A tryptophan on an exposed strand is the landmark of this site on the DUF1488 family protein from Burkholderia. A 74-residue minibinder pairs one of its own strands with that strand, lays a helix over the tryptophan, and extends its sheet toward a neighboring target helix.

The target sequence: MDSGSLVWAGVPHNSDGVVFQVRVGRGLQRFHVARTVLEKALDLERLASDARQLECFYEQLSSILSVARKARSKAKADTVSLNIADFLRTSNARAGQDSAAAMRRAP

The starting binder: SYIFDVEPDSPIYPKRRGDFIVYWRPFLLRKKGTKEASIIWLAFPSDRELSEKEAEELFDIHLKDEIEYIEENQ

None of these binders has been made or assayed, so every structure and every effect on binding is a prediction.

At the outset, binder W41 and A43, in strand 4, form backbone hydrogen bonds with target V11 and A9. Binder L42, F44, H62, D65 and E66 surround the tryptophan, target W8, while binder strands 2 and 3 face the target helix that carries L54, E55 and Y58. Each variant is built on, and compared with, the best design so far, called the template.

Binder R17, in strand 2, rests against target Y58. What happens with the mutation R17F?

Result: It is predicted to stabilize the complex greatly, and this variant becomes the template. F17 contacts target E55, Y58 and E59. Elsewhere, binder F20 reaches target Y58, binder W41 meets target V11, and binder Y69 hydrogen-bonds to target T79. The gain may reflect this wider settling of the starting interface as much as the ring itself.

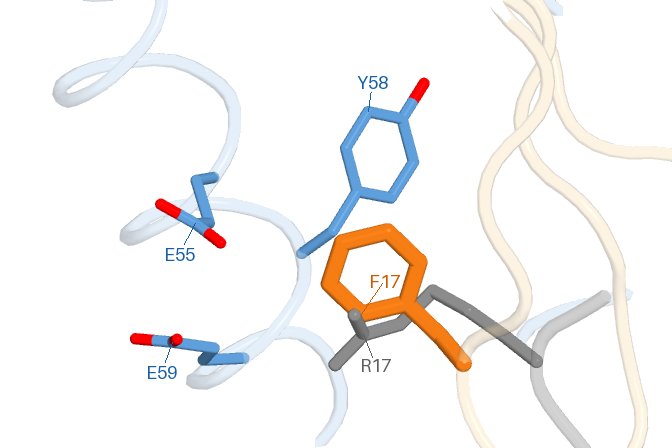
R17F is shown with the old side chain in gray, the new one in orange, and target E55, Y58 and E59 in blue. Here and below, any dashes link polar atoms that lie close in one sampled model; the text follows the consensus of the predictions, so the two can differ.

In this template, binder W24 in strand 3 lies against target L54 and E55. How does the smaller ring of W24F fare?

Result: The mutation is predicted to stabilize the complex and is carried forward. F24 keeps those neighbors and adds target Y58. Binder K15 now packs against target E55, although binder F20 leaves target L61. Phenylalanine probably fits this face of the helix more closely than the bulkier tryptophan.

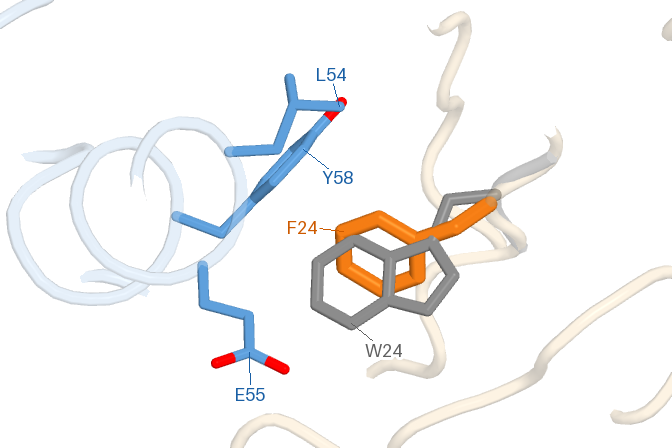
W24F appears beside target L54, E55 and Y58, with the old binder laid onto the new pose.

Binder I39, in strand 4, only grazes target P12 and H13. Does a swap to its isomer, I39L, matter?

Result: I39L is predicted to destabilize the complex, so the template stands. L39 is just as marginal to the same target residues, and the contacts do not explain the loss. One possibility is that isoleucine, branched next to the backbone, better supports a strand.

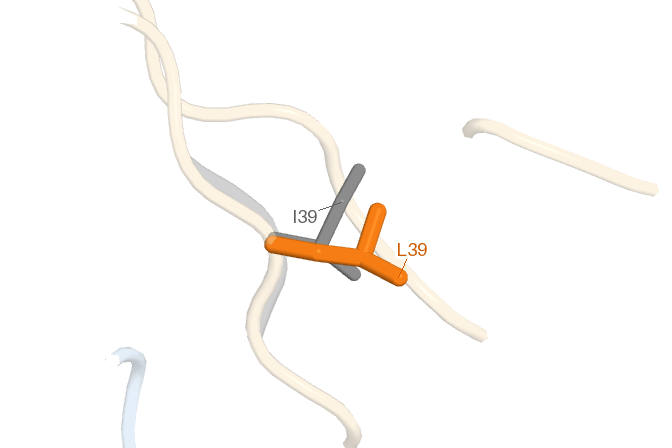
I39L is seen close up, with no target residue near enough to be drawn.

Binder K15, in strand 2, lies along target E55 and forms a salt bridge with it. What should we expect from K15R, which keeps the charge?

Result: This variant is predicted to destabilize the complex severely and is set aside. R15 retains the salt bridge but not the packing. Positive charge alone seems insufficient, perhaps because arginine's broad tip fits differently, though the contacts hardly account for so large a loss.

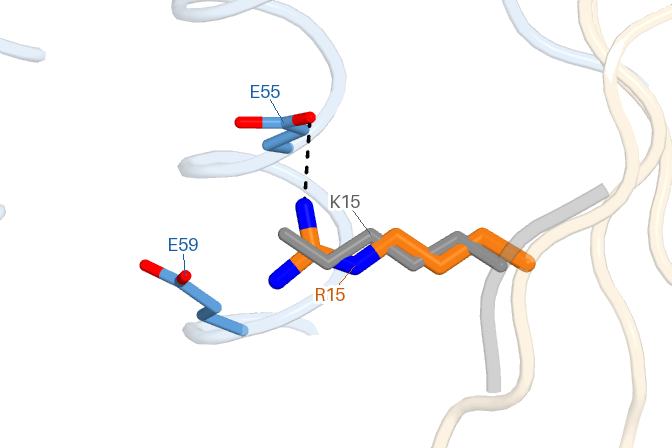
K15R is drawn with target E55 and E59.

What if the same lysine, paired with target E55, becomes short and neutral through K15N?

Result: K15N is predicted to destabilize the complex strongly, and lysine stays. N15 scarcely reaches target E55, and binder F24 loses its contact with that glutamate too. Asparagine presumably lacks both the length and the charge to hold this edge of the interface.

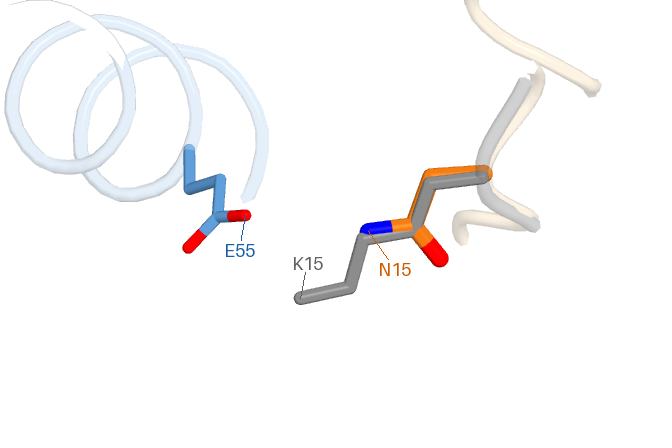
K15N is shown next to target E55.

Binder F24 covers target L54, E55 and Y58. How does the complex respond to a small polar side chain there, F24N?

Result: A large destabilization is predicted, and the template is unchanged. N24 manages only a glancing contact with target L54, and binder K15 stops packing against target E55. The leucine and tyrosine on this helix likely need a nonpolar cover that a small amide cannot supply.

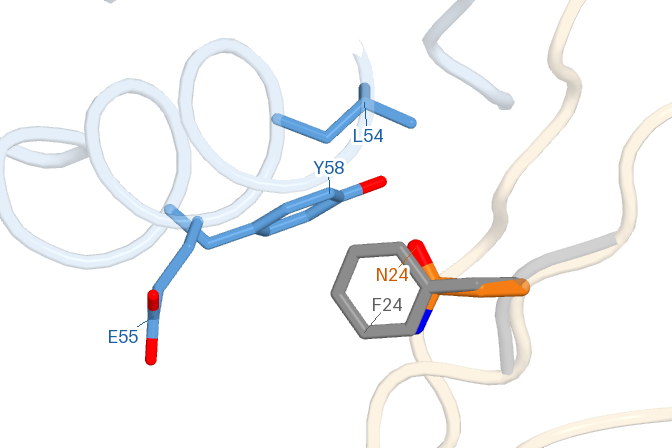
F24N faces target L54, E55 and Y58.

Binder S38, in strand 4, sits at the very fringe of target H13. What does the larger, nonpolar side chain of S38L do?

Result: Predicted stability stays about the same, and the mutation is not adopted. L38 does pack against target H13, but a contact at the rim may bury too little surface to matter.

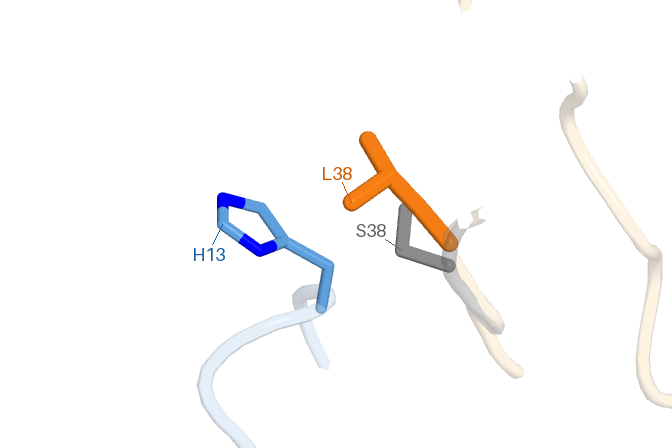
S38L is pictured with target H13.

Further along that strand, binder I40 contacts target P12 and H13. What follows from I40W?

Result: Tryptophan is predicted to destabilize the complex, so isoleucine remains. W40 still touches target H13 but gives up P12. The broad, rigid ring probably cannot settle beside the proline as the compact isoleucine does.

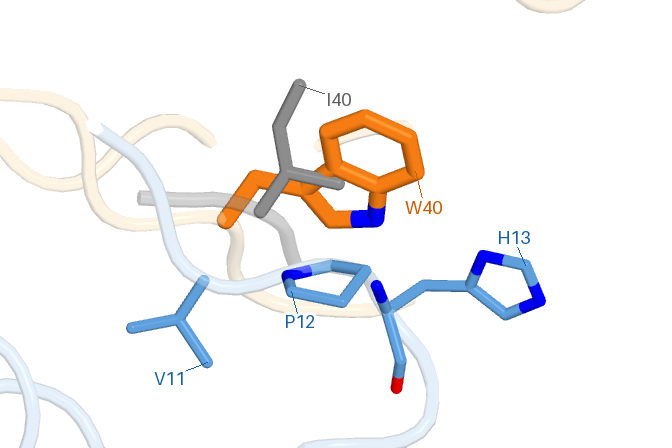
I40W appears with target V11, P12 and H13.

On the binder helix, Y69 leans on target R30 and hydrogen-bonds to target T79. How does Y69E, placing an acid near that arginine, turn out?

Result: The variant is predicted to destabilize the complex and is dropped. E69 touches target R30 without forming a salt bridge, and the bond to T79 disappears. Tyrosine's reach and flat surface seem to serve this spot better than an opposite charge that fails to pair.

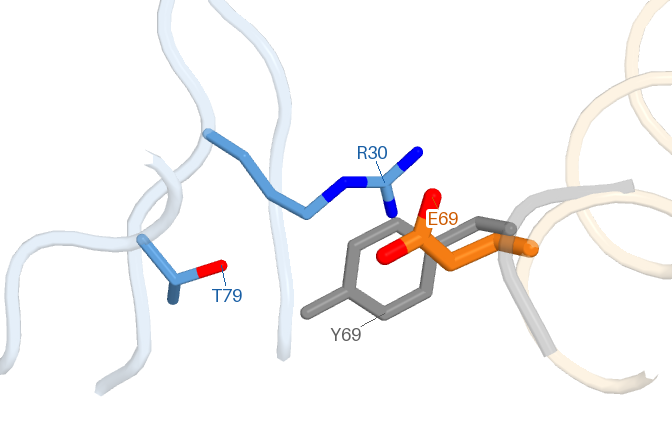
Y69E is drawn alongside target R30 and T79.

Return to binder K15 and its salt bridge with target E55. What does reversing the charge with K15D bring?

Result: It is predicted to destabilize the complex sharply, and the template keeps K15. D15 puts a negative charge close to target E55, presumably turning attraction into repulsion. Together with the arginine and asparagine variants, this suggests that both the charge and the shape of lysine count.

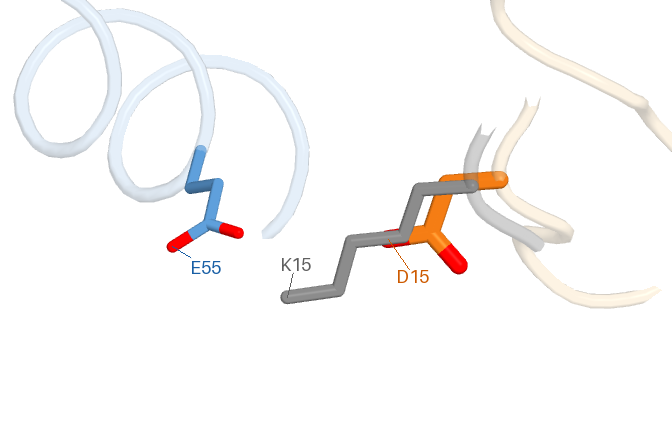
K15D is shown with target E55.

Binder F17 spans target E55, Y58 and E59. What is the effect of adding a hydroxyl with F17Y?

Result: The complex is predicted to be about as stable as before, so F17 stays. Y17 holds target Y58 and E59, while both it and binder K15 cease to pack against target E55. Those particular contacts appear dispensable, which makes the penalty for K15R harder still to explain.

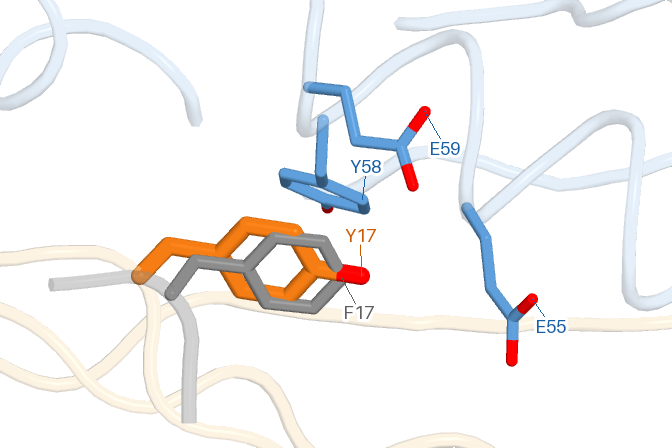
F17Y sits by target E55, Y58 and E59.

Binder E66, in the helix, touches target W8 and forms a salt bridge with target R30. What comes of exchanging its charge for a ring, E66F?

Result: E66F is predicted to stabilize the complex, and it joins the template. The salt bridge is gone, but F66 lies across target W8, G10, V11 and P12. Binder F20, L29 and D65 gain contacts with target L61, H13 and W8, respectively. Meanwhile, binder K15 and F17 lose their packing against target E55, and binder Y69 loses its hydrogen bond to target T79. Glycine has no side chain, so target G10 likely leaves room for a ring, whose burial outweighs these losses.

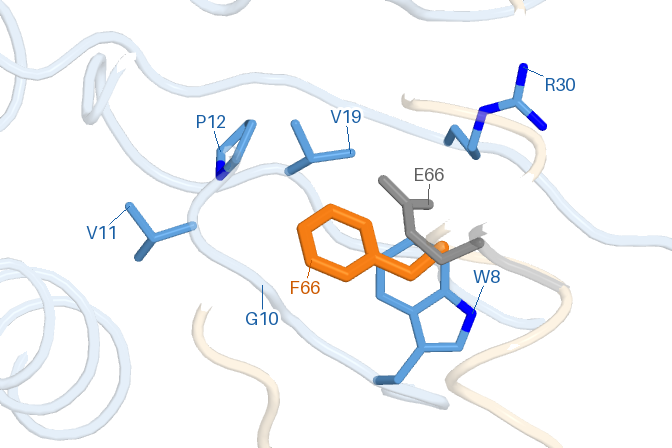
E66F is shown among target W8, G10, V11, P12, V19 and R30.

Binder L42, in strand 4, also presses on target W8. What happens when L42V shortens it?

Result: Little change in stability is predicted, and leucine is retained. V42 loses the tryptophan and only brushes target A9, G10 and L54, while binder F66 gains target V19. The neighboring ring may compensate for the smaller side chain.

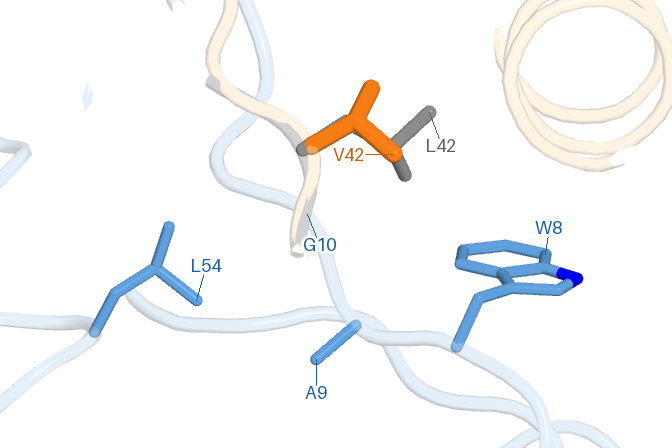
L42V is drawn with target W8, A9, G10 and L54.

Binder F44, on the same strand, is another neighbor of target W8. How does the flexible side chain of F44M compare?

Result: The mutation is predicted neither to stabilize nor to destabilize the complex appreciably, and it is left out. M44 still contacts target W8. Binder F17 gains target E55, and binder F20 and P45 meet target Y58 as binder F24 leaves it. Methionine apparently provides an adequate nonpolar surface.

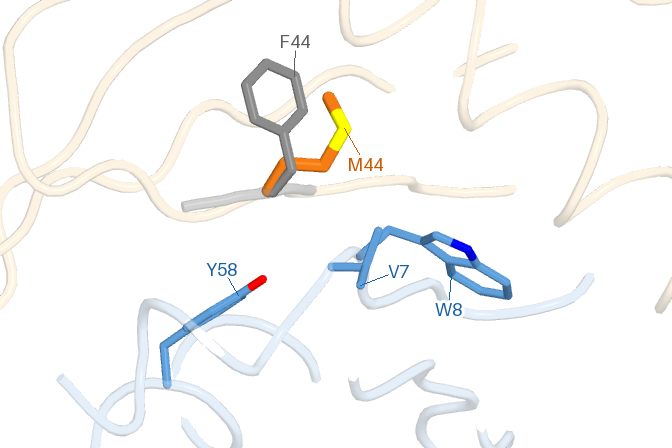
F44M appears near target V7, W8 and Y58.

Binder A43 contacts target L54 and Y58, and its backbone hydrogen-bonds to target A9 and Y58. What does removing its methyl group, A43G, do?

Result: Predicted stability is essentially unchanged, and alanine stays. G43 loses the packing but preserves the hydrogen bonds, suggesting that this position contributes mainly through its backbone.

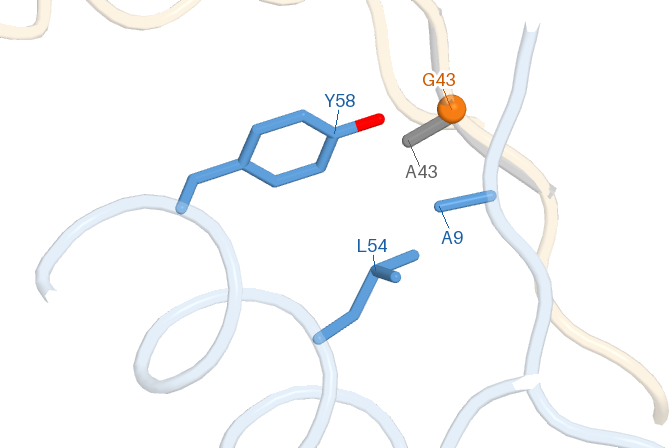
A43G is pictured with target A9, L54 and Y58.

Binder F17 now rests on target Y58 and E59. What happens if F17R restores the original arginine?

Result: The reversal is predicted to leave the complex about equally stable, and the template keeps F17. R17 packs against target Y58 and hydrogen-bonds to its backbone. Binder P45 gains target S3, while binder F20 and F24 lose target L61 and E55, respectively. The large benefit of R17F thus seems to depend on context, and with F24 and F66 present the binder may rely less on this ring.

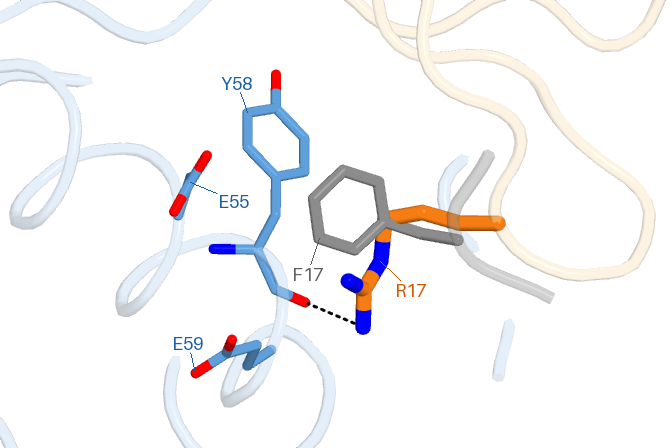
F17R is shown beside target E55, Y58 and E59.

Consider binder L42 again, against target W8. What does enlarging it with L42F do?

Result: No clear shift in stability is predicted, so the template stands. F42 touches target W8 and A9, and binder I70 gains target P12. Since valine, leucine and phenylalanine fare alike, this position probably accepts a range of nonpolar sizes.

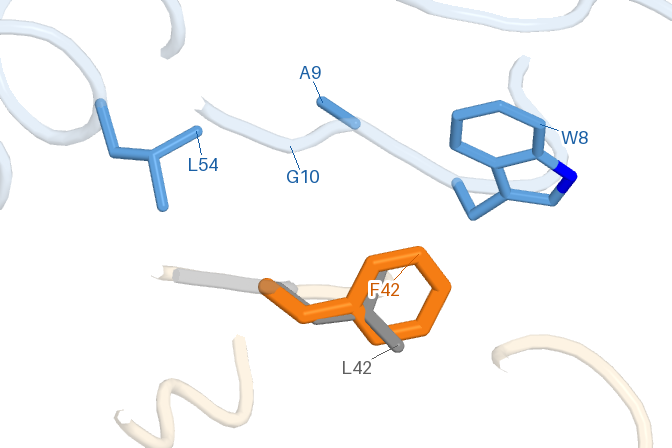
L42F is seen with target W8, A9, G10 and L54.

Binder F44 offers target W8 an uncharged ring. How does a positive side chain, F44R, perform?

Result: Arginine is predicted to destabilize the complex and is not kept. R44 still contacts target W8 and adds a hydrogen bond to the backbone of target V7. Binder F17 gains target E55, and binder F20 trades target S3 for Y58. Given that methionine is tolerated, the likely cost is partly burying a charge.

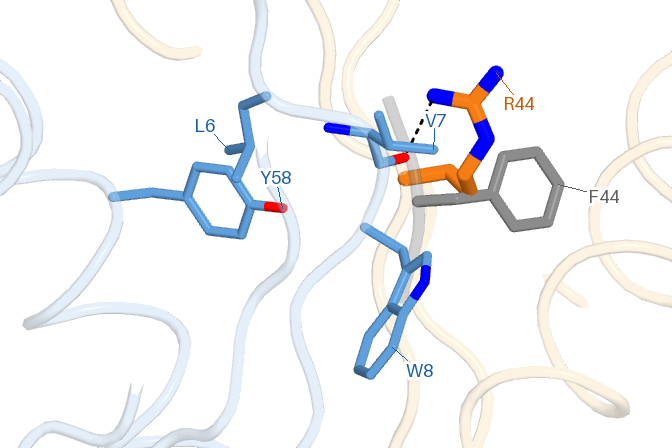
F44R is drawn among target L6, V7, W8 and Y58.

Binder F20, in strand 3, contacts target S3 and L61. What changes with F20L?

Result: The variant is predicted to be roughly as stable as the template, which retains F20. L20 only skims those target residues, while binder F17 regains target E55. The ring's contacts here may be peripheral, or offset by that small adjustment.

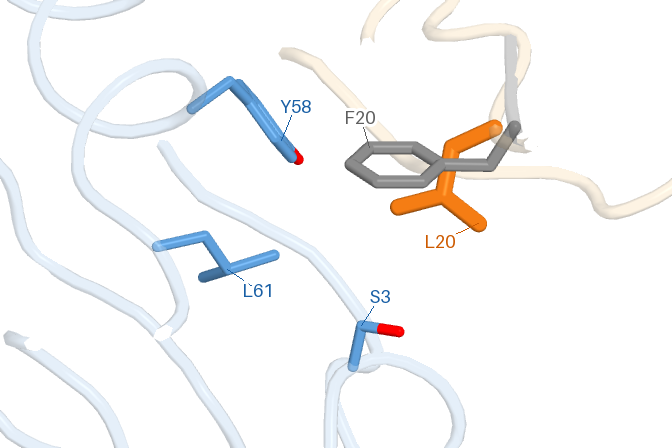
F20L appears with target S3, Y58 and L61.

The best design overall is R17F+W24F+E66F. Together these mutations are predicted to stabilize the complex greatly relative to the start, and the interface is modelled with confidence.

Its sequence: SYIFDVEPDSPIYPKRFGDFIVYFRPFLLRKKGTKEASIIWLAFPSDRELSEKEAEELFDIHLKDFIEYIEENQ

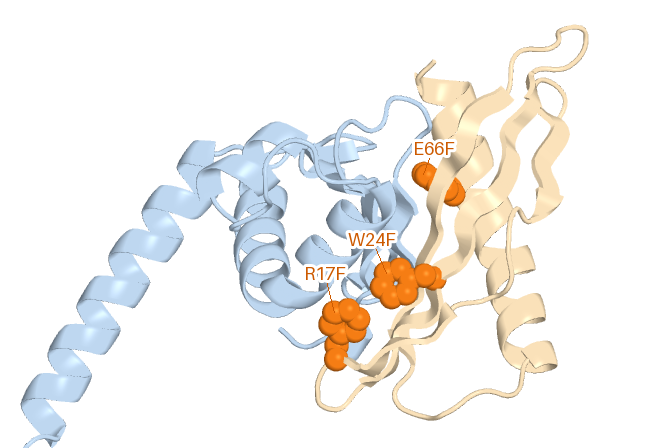
The whole final complex shows the target in pale blue and the binder in pale orange, with the side chains of R17F+W24F+E66F as orange spheres.

What, then, does this target want from a binder? The predictions favor a paired strand with nonpolar cover on either side. Binder W41 and A43 supply the backbone pairing with target V11 and A9. Around target W8, they favor phenylalanine at binder position 66, reaching over target G10 to P12, and an uncharged, nonpolar side chain at binder position 44. Nearby, tyrosine is preferred to glutamate at binder position 69, while binder E72 provides a salt bridge to target R30.

On the target helix, the predictions favor phenylalanine at binder position 24, against target L54, E55 and Y58, and lysine at binder position 15, paired with target E55. A ring at binder position 17 helps the starting design greatly, although arginine does about as well in the final setting. Binder positions 20, 38, 42 and 43 tolerate the substitutions tried.

The binder changes to avoid, by these predictions, are replacing K15, even with arginine, putting a small polar residue at 24, bringing arginine to 44, and exchanging the isoleucines at 39 and 40 for leucine and tryptophan, respectively.